# Minibinder mutations against an Oceanotoga nicotinamidase-related amidase

Target amidase: MTKKALIIVDMLKDFCDENGKAYHESYKKIIPNINEIIKSARKNNCLIIFIRHSYRENKFDKSLINFEPICVQNTGGDEIVEDLDFNFKSDYTVFKRRYSAFFSTDLDLILRENNIKELLITGVKTNNCIRATVHDAYYLDYTPYVIEDCVSSKDQLSHEINLKDIDKYFGHVINKEKALEFLERGEI

Starting minibinder: MPPPTRSSTKAEIIAYFFHLARQEYGLTDPAGDLTPEEAAELAALDGDDDPEYRALARRLLFR

This is the structural model for those sequences.
Amino acid sequence: MTKKALIIVDMLKDFCDENGKAYHESYKKIIPNINEIIKSARKNNCLIIFIRHSYRENKFDKSLINFEPICVQNTGGDEIVEDLDFNFKSDYTVFKRRYSAFFSTDLDLILRENNIKELLITGVKTNNCIRATVHDAYYLDYTPYVIEDCVSSKDQLSHEINLKDIDKYFGHVINKEKALEFLERGEI
Amino acid sequence: MPPPTRSSTKAEIIAYFFHLARQEYGLTDPAGDLTPEEAAELAALDGDDDPEYRALARRLLFR
């Protein structure tokens, strides 16, 4: 029986709250869909992992030469958005400072310790952290399933192109209904 | 310069990390830190997506 993981990337206050420093309404709009997947994941013994992009409040980071510092610790911006069904006691939290959720994190260790091969991937942004995470998942011999109703970018064309390439080369793109069926089929 | 908090504005956070970047490059003269006007100019851009942010930030850092 193959246990699955639900990976929720960067659903953070700076992206998803109206007062967030990088807010876009399309990021907030996917929250109800992600909550449906979380509910099904809990019922089906799926591992739930929240990825938090999180810059240290008092350390230089080379990424911040080129980009506005968002998701900075102690500003509230790197906190999981309150509308998501996050369970502090049962869910994993993984911190990152680059696009991929795998790069220099313990995500791979968590997944291997739990004998996980299949990943359900949600969050923001489709053309950035999601794409990079799927790419690394593919290279690490995981099977990534991006839930198209649960990912977003404010650049709709880039969103569509990246989903097409993901589905063609790196993994699978599925809709919310198929993701729920996949979780509910359960263990084989 | 104190680290950001929950009450920090975009401009204040930008100025703080600009200061850290200057320290990393050995640029320790306080006169080289962003002025409030320069930080506000950066904060008014879409620093997530707008290449104008990156261009201005680099020009100010390496002036």
């Amino acid at each position: 029986m193959t246990k699955k993981a639900l990976i929720i990337v960067d659903m953070l206050k700076d992206f998803c709250d109206e007062n967030g420093k990088a807010y876009h309404e399309s990021y907030k709009k996917i929250i109800p869909n992600i909550n449906e997947i979380i509910k099904s994941a809990r019922k089906n013994n799926c591992l739930i992992i929240f990825i938090r992009h999180s810059y240290r409040e008092n350390k230089f980071d080379k990424s911040l030469i080129n980009f506005e510092p968002i998701c900075v610790q102690n500003t509230g911006g790197d906190e999981i958005v309150e509308d998501l069904d996050f369970n502090f006691k049962s869910d994993y939290t993984v911190f990152k400072r680059r696009y991929s959720a795998f790069f220099s994190t313990d995500l791979d260790l968590i997944l291997r310790e739990n004998n996980i091969k299949e990943l359900l991937i949600t969050g923001v942004k489709t053309n950035n952290c999601i794409r990079a995470t799927v790419h690394d998942a593919y290279y690490l011999d995981y099977t990534p399933y991006v839930i198209e109703d649960c990912v977003s970018s404010k650049d709709q064309l880039s969103h569509e192109i990246n989903l097409k390439d993901i589905d063609k080369y790196f993994g699978h793109v599925i809709n919310k209904e198929k993701a729920l069926e996949f979780l509910e089929r359960g263990e084989i | 310069m104190p680290p950001p908090t929950r009450s920090s504005t975009k401009a204040e956070i930008i100025a703080y990390f600009f200061h850290l970047a200057r320290q990393e490059y050995g640029l320790t003269d306080p006169a080289g830190d962003l002025t409030p006007e320069e930080a506000a100019e950066l904060a008014a851009l879409d620093g997530d997506d707008d290449p104008e942010y990156r261009a201005l930030a680099r020009r100010l850092l390496f002036r």

The site centred on target residues 56–79, where the hydrophobic F60, L64, I65, F67, P69 and V72 lay among polar and charged neighbours. Binder helix 1 ran along this patch and reached target K21, while helix 3 met target N66–E68. Binder aspartates in the loop before helix 3 paired with target K125 and K154.

All structures and effects on binding were computed, not measured. Each mutant was built on the best design so far, called the reference, and compared with it. Mutations always refer to the binder.

## L20M and E24R

With L20M and E24R in helix 1, the binder was predicted to bind more weakly. M20 kept the leucine's contacts with target N58 and K59 and added F60, which R24 touched as the glutamate had. Binder A21 gained target I65 while binder Y25 lost it. These shifts did not clearly explain the drop.

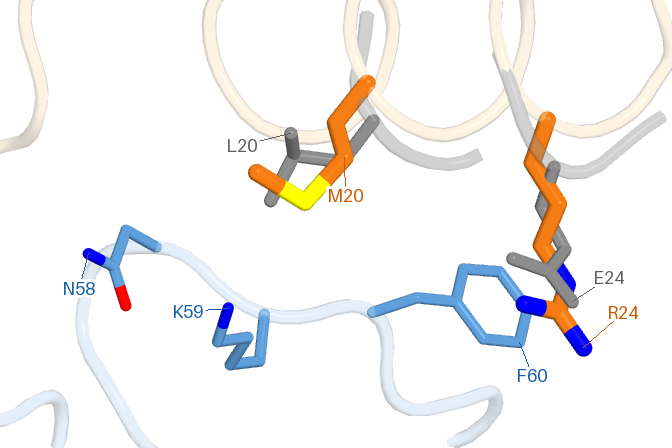
L20M and E24R beside target N58, K59 and F60, with old side chains gray, new ones orange and target residues blue. Only one of the repeated predictions is pictured each time, with dashes for its possible hydrogen bonds; the text follows the consensus of the predictions, so the two can differ.

## P4N and R6K

The N-terminal loop mutations P4N and R6K were expected to reduce affinity. Position 4 remained peripheral. K6 preserved the arginine's backbone hydrogen bond to target N74 and salt bridge to E79, and avoided its close approach to the like-charged target K13. However, binder P3 lost target E57 and N58, and binder F17 lost E57. Replacing a rigid proline may have loosened the loop.

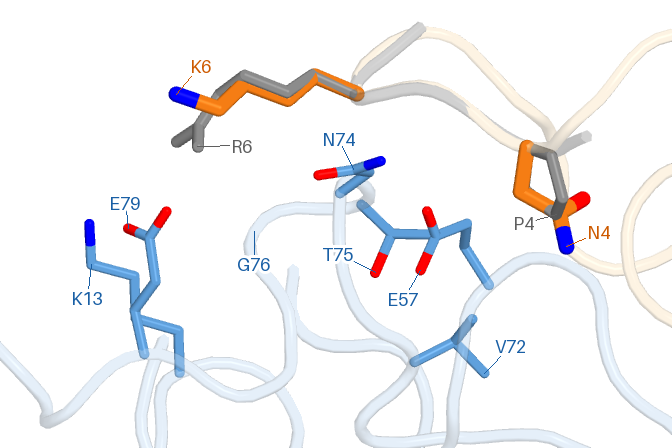
P4N and R6K near target K13, E57, N74, T75 and E79.

## K10M and Y53L

The K10M and Y53L mutant ranked far lower and could not be placed reliably on the target. In helix 1, K10 had hydrogen-bonded to the target K21 backbone and formed a salt bridge with E68, which methionine cannot do. In helix 3, Y53 had covered target N66, F67 and E68 with a ring that leucine lacks. Either loss could have been responsible.

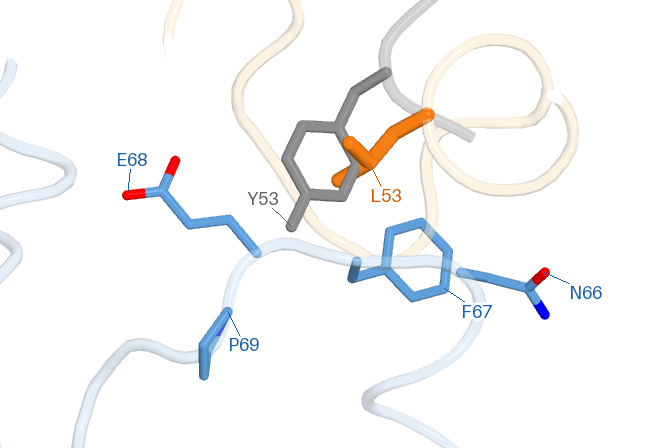
Y53L overlaid on the reference pose, by target N66, F67 and E68.

## Y16F and A21I

Y16F and A21I, both in helix 1, were predicted to make the design bind more tightly. F16 rested on target N58 just as the tyrosine had. Where A21 had touched only target F60, I21 reached F60, L64 and I65, although binder P3 lost target E57 and N58. Fuller hydrophobic packing was the likely benefit, but neither mutation was tested alone. This mutant became the reference.

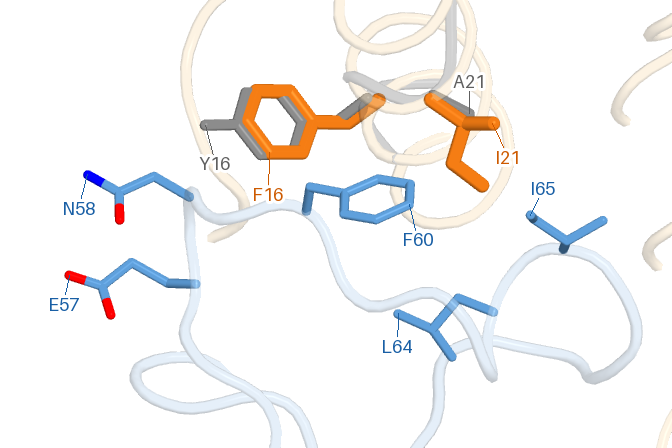
A21I and Y16F with target N58, F60, L64 and I65.

## R54N and A57P

R54N with A57P was predicted to bind much worse, and its position on the target was uncertain. R54 had lain against target N66, while A57 only grazed I65. Proline lacks the backbone hydrogen that helices rely on, so it may have distorted helix 3. The shorter N54 could also have contributed.

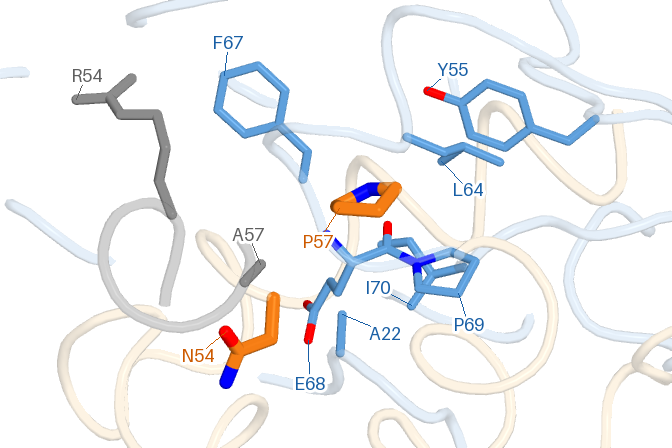
R54N and A57P overlaid on the reference pose, with target L64, F67, E68 and P69.

## F17K and D49N

Combining F17K and D49N was expected to reduce affinity sharply, and no dependable complex emerged. F17 had sat centrally against target E57, L64, P69 and V72, a largely nonpolar setting ill suited to lysine. D49N also removed the charge that paired with target K125 and K154 in the reference.

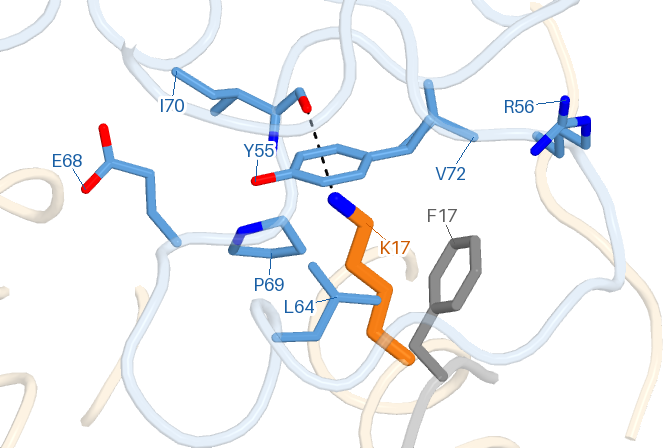
F17K among target L64, P69 and V72.

## R6Y and D49H

The loop mutations R6Y and D49H gave a design that ranked lower. Y6 kept the backbone bond to target N74, packed along N74, T75, G76 and E79, and replaced the E79 salt bridge with a hydrogen bond. H49 touched target F67 instead of pairing with K125 and K154, and binder G47 lost one hydrogen bond to target E68. The lost charge pairs may have outweighed the added packing.

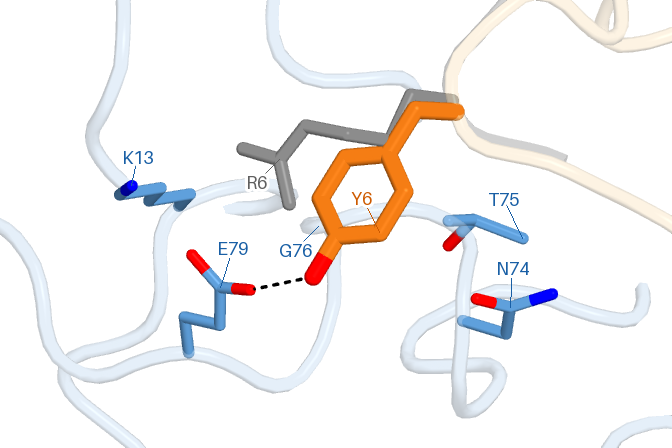
R6Y beside target N74, T75, G76 and E79.

## D46M and Y53R

For D46M with Y53R, the prediction was much weaker binding, with no trustworthy placement. Methionine removed a charge close to the like-charged target E68, but also one that paired with K154. Arginine replaced the aromatic ring on target N66–E68, which, as with Y53L, may have cost helix 3 its main support.

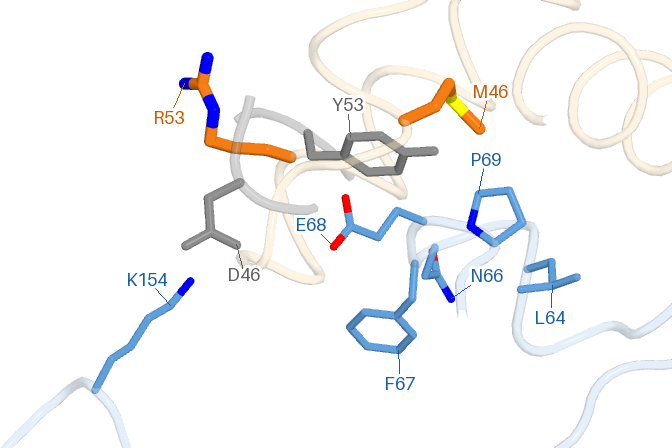
Y53R and D46M overlaid on the reference pose, near target N66, F67, E68 and K154.

## D49E and L61E

D49E and L61E together ranked far lower, leaving the binding mode unresolved. Glutamate retained the charge that had engaged target K125 and K154, but on a longer side chain. L61E put a charge on helix 3 at the fringe of the hydrophobic target I65. Altered salt-bridge geometry and a less stable helix were both possible causes.

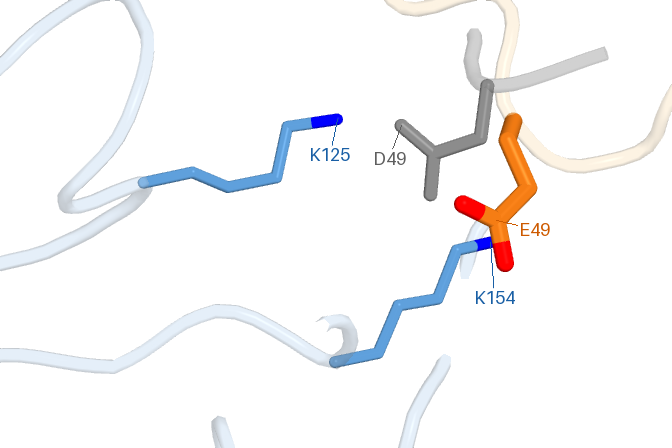
D49E overlaid on the reference pose, by target K125 and K154.

## I13F and Y53T

The I13F and Y53T mutant was predicted to bind far worse and had no well-defined pose. In helix 1, I13 had packed on target K21 and P69, where phenylalanine might be too bulky. Threonine offered much less surface to target N66–E68 than tyrosine, strengthening the suspicion that position 53 needed its ring.

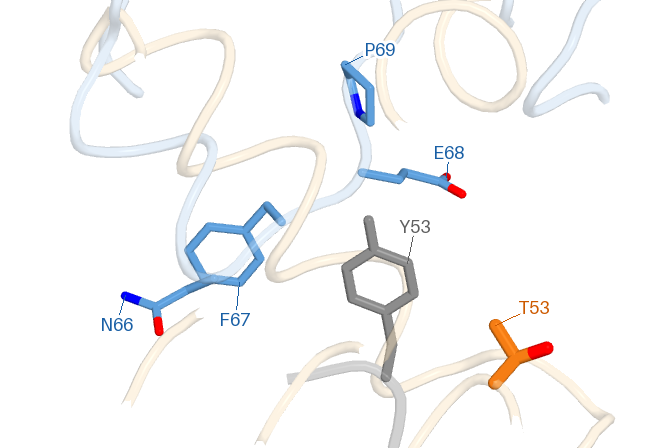
Y53T overlaid on the reference pose, by target N66, F67 and E68.

## I13Q and F16K

Introducing I13Q and F16K was expected to reduce affinity greatly, and the modelled complex was unreliable. Two hydrophobic side chains on helix 1 became polar: one had contacted target K21 and P69, the other N58. The contacts could not show which change mattered.

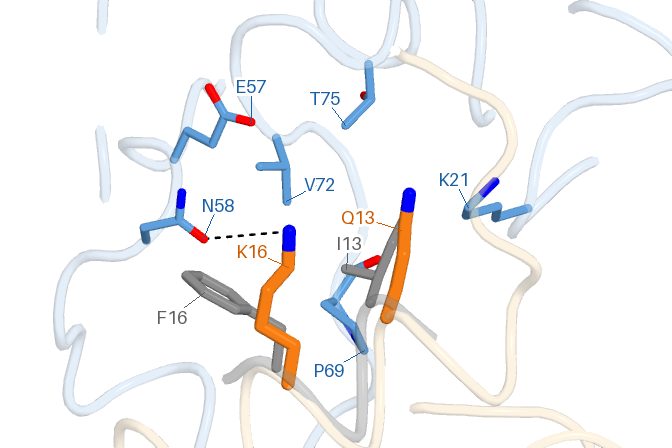
I13Q and F16K with target K21, N58 and P69.

## F16D and D48H

F16D paired with D48H ranked much lower, again without a credible placement. Aspartate removed the ring from target N58 and is a poor helix former. Histidine at loop position 48 gave up the negative charge that had paired with target K125.

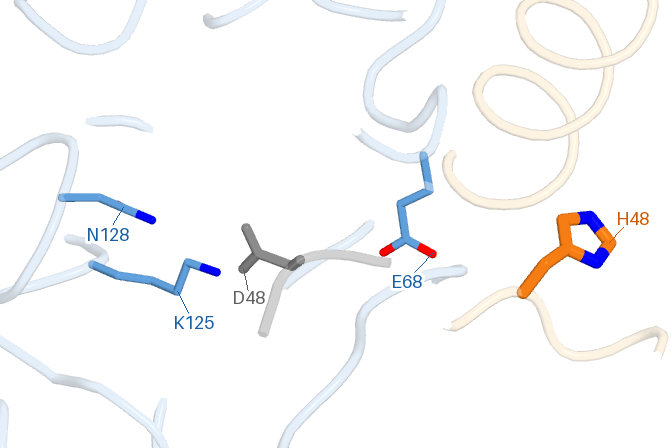
D48H overlaid on the reference pose, near target E68, K125 and N128.

## Y25L and D49S

With Y25L and D49S, the design was predicted to bind far more weakly and found no convincing pose. Y25, late in helix 1, had packed on target I65, which the smaller leucine might not reach. Serine could not form the salt bridges to target K125 and K154. Every replacement of D49 had accompanied a decline, though always alongside another mutation.

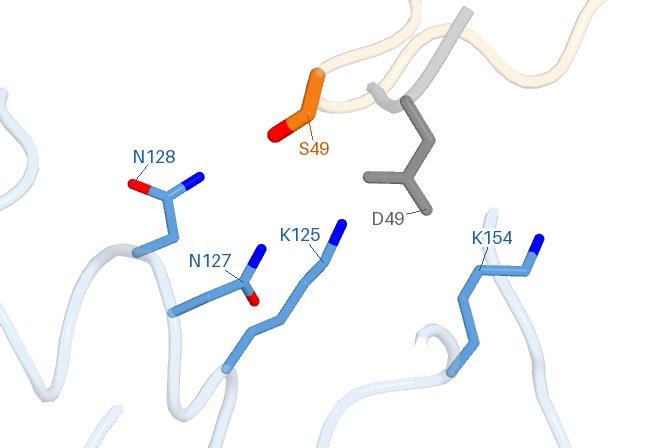
D49S near target K125 and K154.

## Y25W and R54W

The two tryptophans of Y25W and R54W were predicted to bind much worse. W25 still touched target I65, and W54 hydrogen-bonded to the target N66 backbone. Elsewhere, binder I21 lost target L64, binder Y53 lost N66, and binder G47 lost its backbone pairing with E68. The bulky rings may have pushed neighbouring residues off the surface.

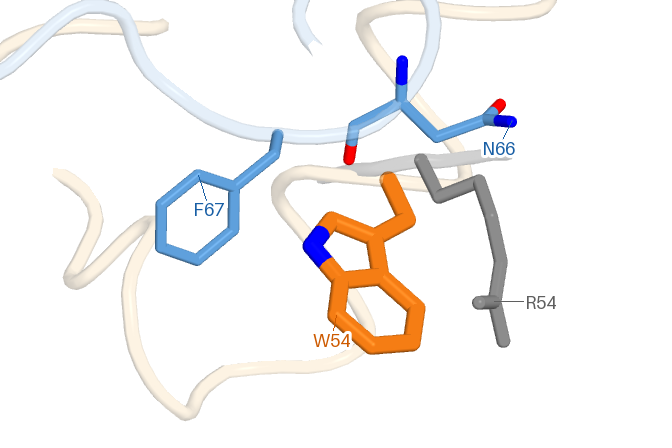
R54W next to target N66 and F67.

## I13Q and E24H

I13Q and E24H in helix 1 were expected to enhance affinity. Q13 stayed against target K21 and added hydrogen bonds to it and to the P69 backbone, which isoleucine's side chain cannot make. H24 kept the contact with target F60. Binder S8 gained a backbone hydrogen bond to target K21, and binder K10 gained packing on E68.

The new polar bonds plausibly helped, although the two mutations were not separated. The result also made F16K the likelier cause of the drop when it accompanied I13Q. This mutant became the reference.

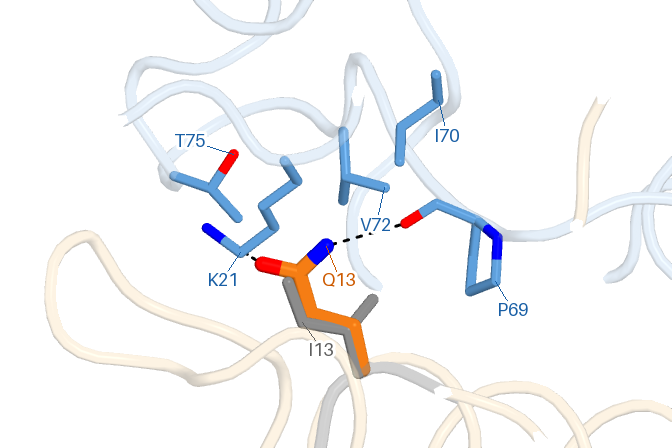
I13Q with target K21 and P69.

## Final design and what the target favored

The best design carried I13Q, Y16F, A21I and E24H. It ranked higher than the start and had a confidently predicted interface.

Final minibinder: MPPPTRSSTKAEQIAFFFHLIRQHYGLTDPAGDLTPEEAAELAALDGDDDPEYRALARRLLFR

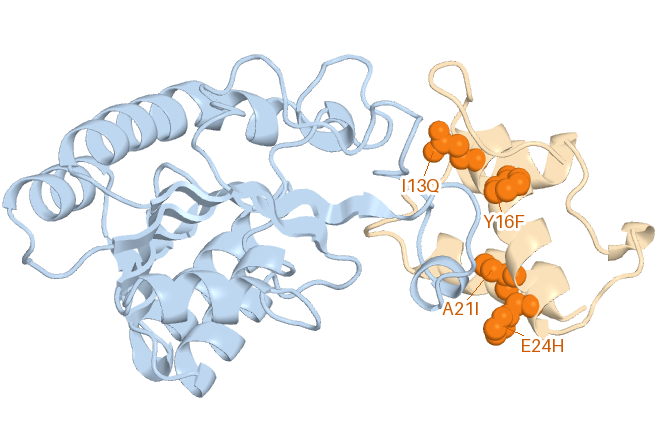
The final complex, with the target pale blue, the binder pale orange and the mutated side chains as orange spheres.

Because mutations came in pairs, preferences at single positions remained inferences. The predictions favored a hydrophobic core on binder helix 1: F17 on target L64, P69 and V72, I21 on target F60, L64 and I65, and an aromatic residue at 16 on target N58. On helix 3, they favored keeping Y53 across target N66–E68.

Around that core, the predictions favored matched polar partners: binder Q13 for target K21 and the P69 backbone, binder K10 for target E68, binder R6 for target E79, and aspartates at 46, 48 and 49 for target K125 and K154. Histidine at 24 was compatible with target F60. They disfavored charges at 16 or 17, replacing Y53 or D49, proline within helix 3, and tryptophans together at 25 and 54.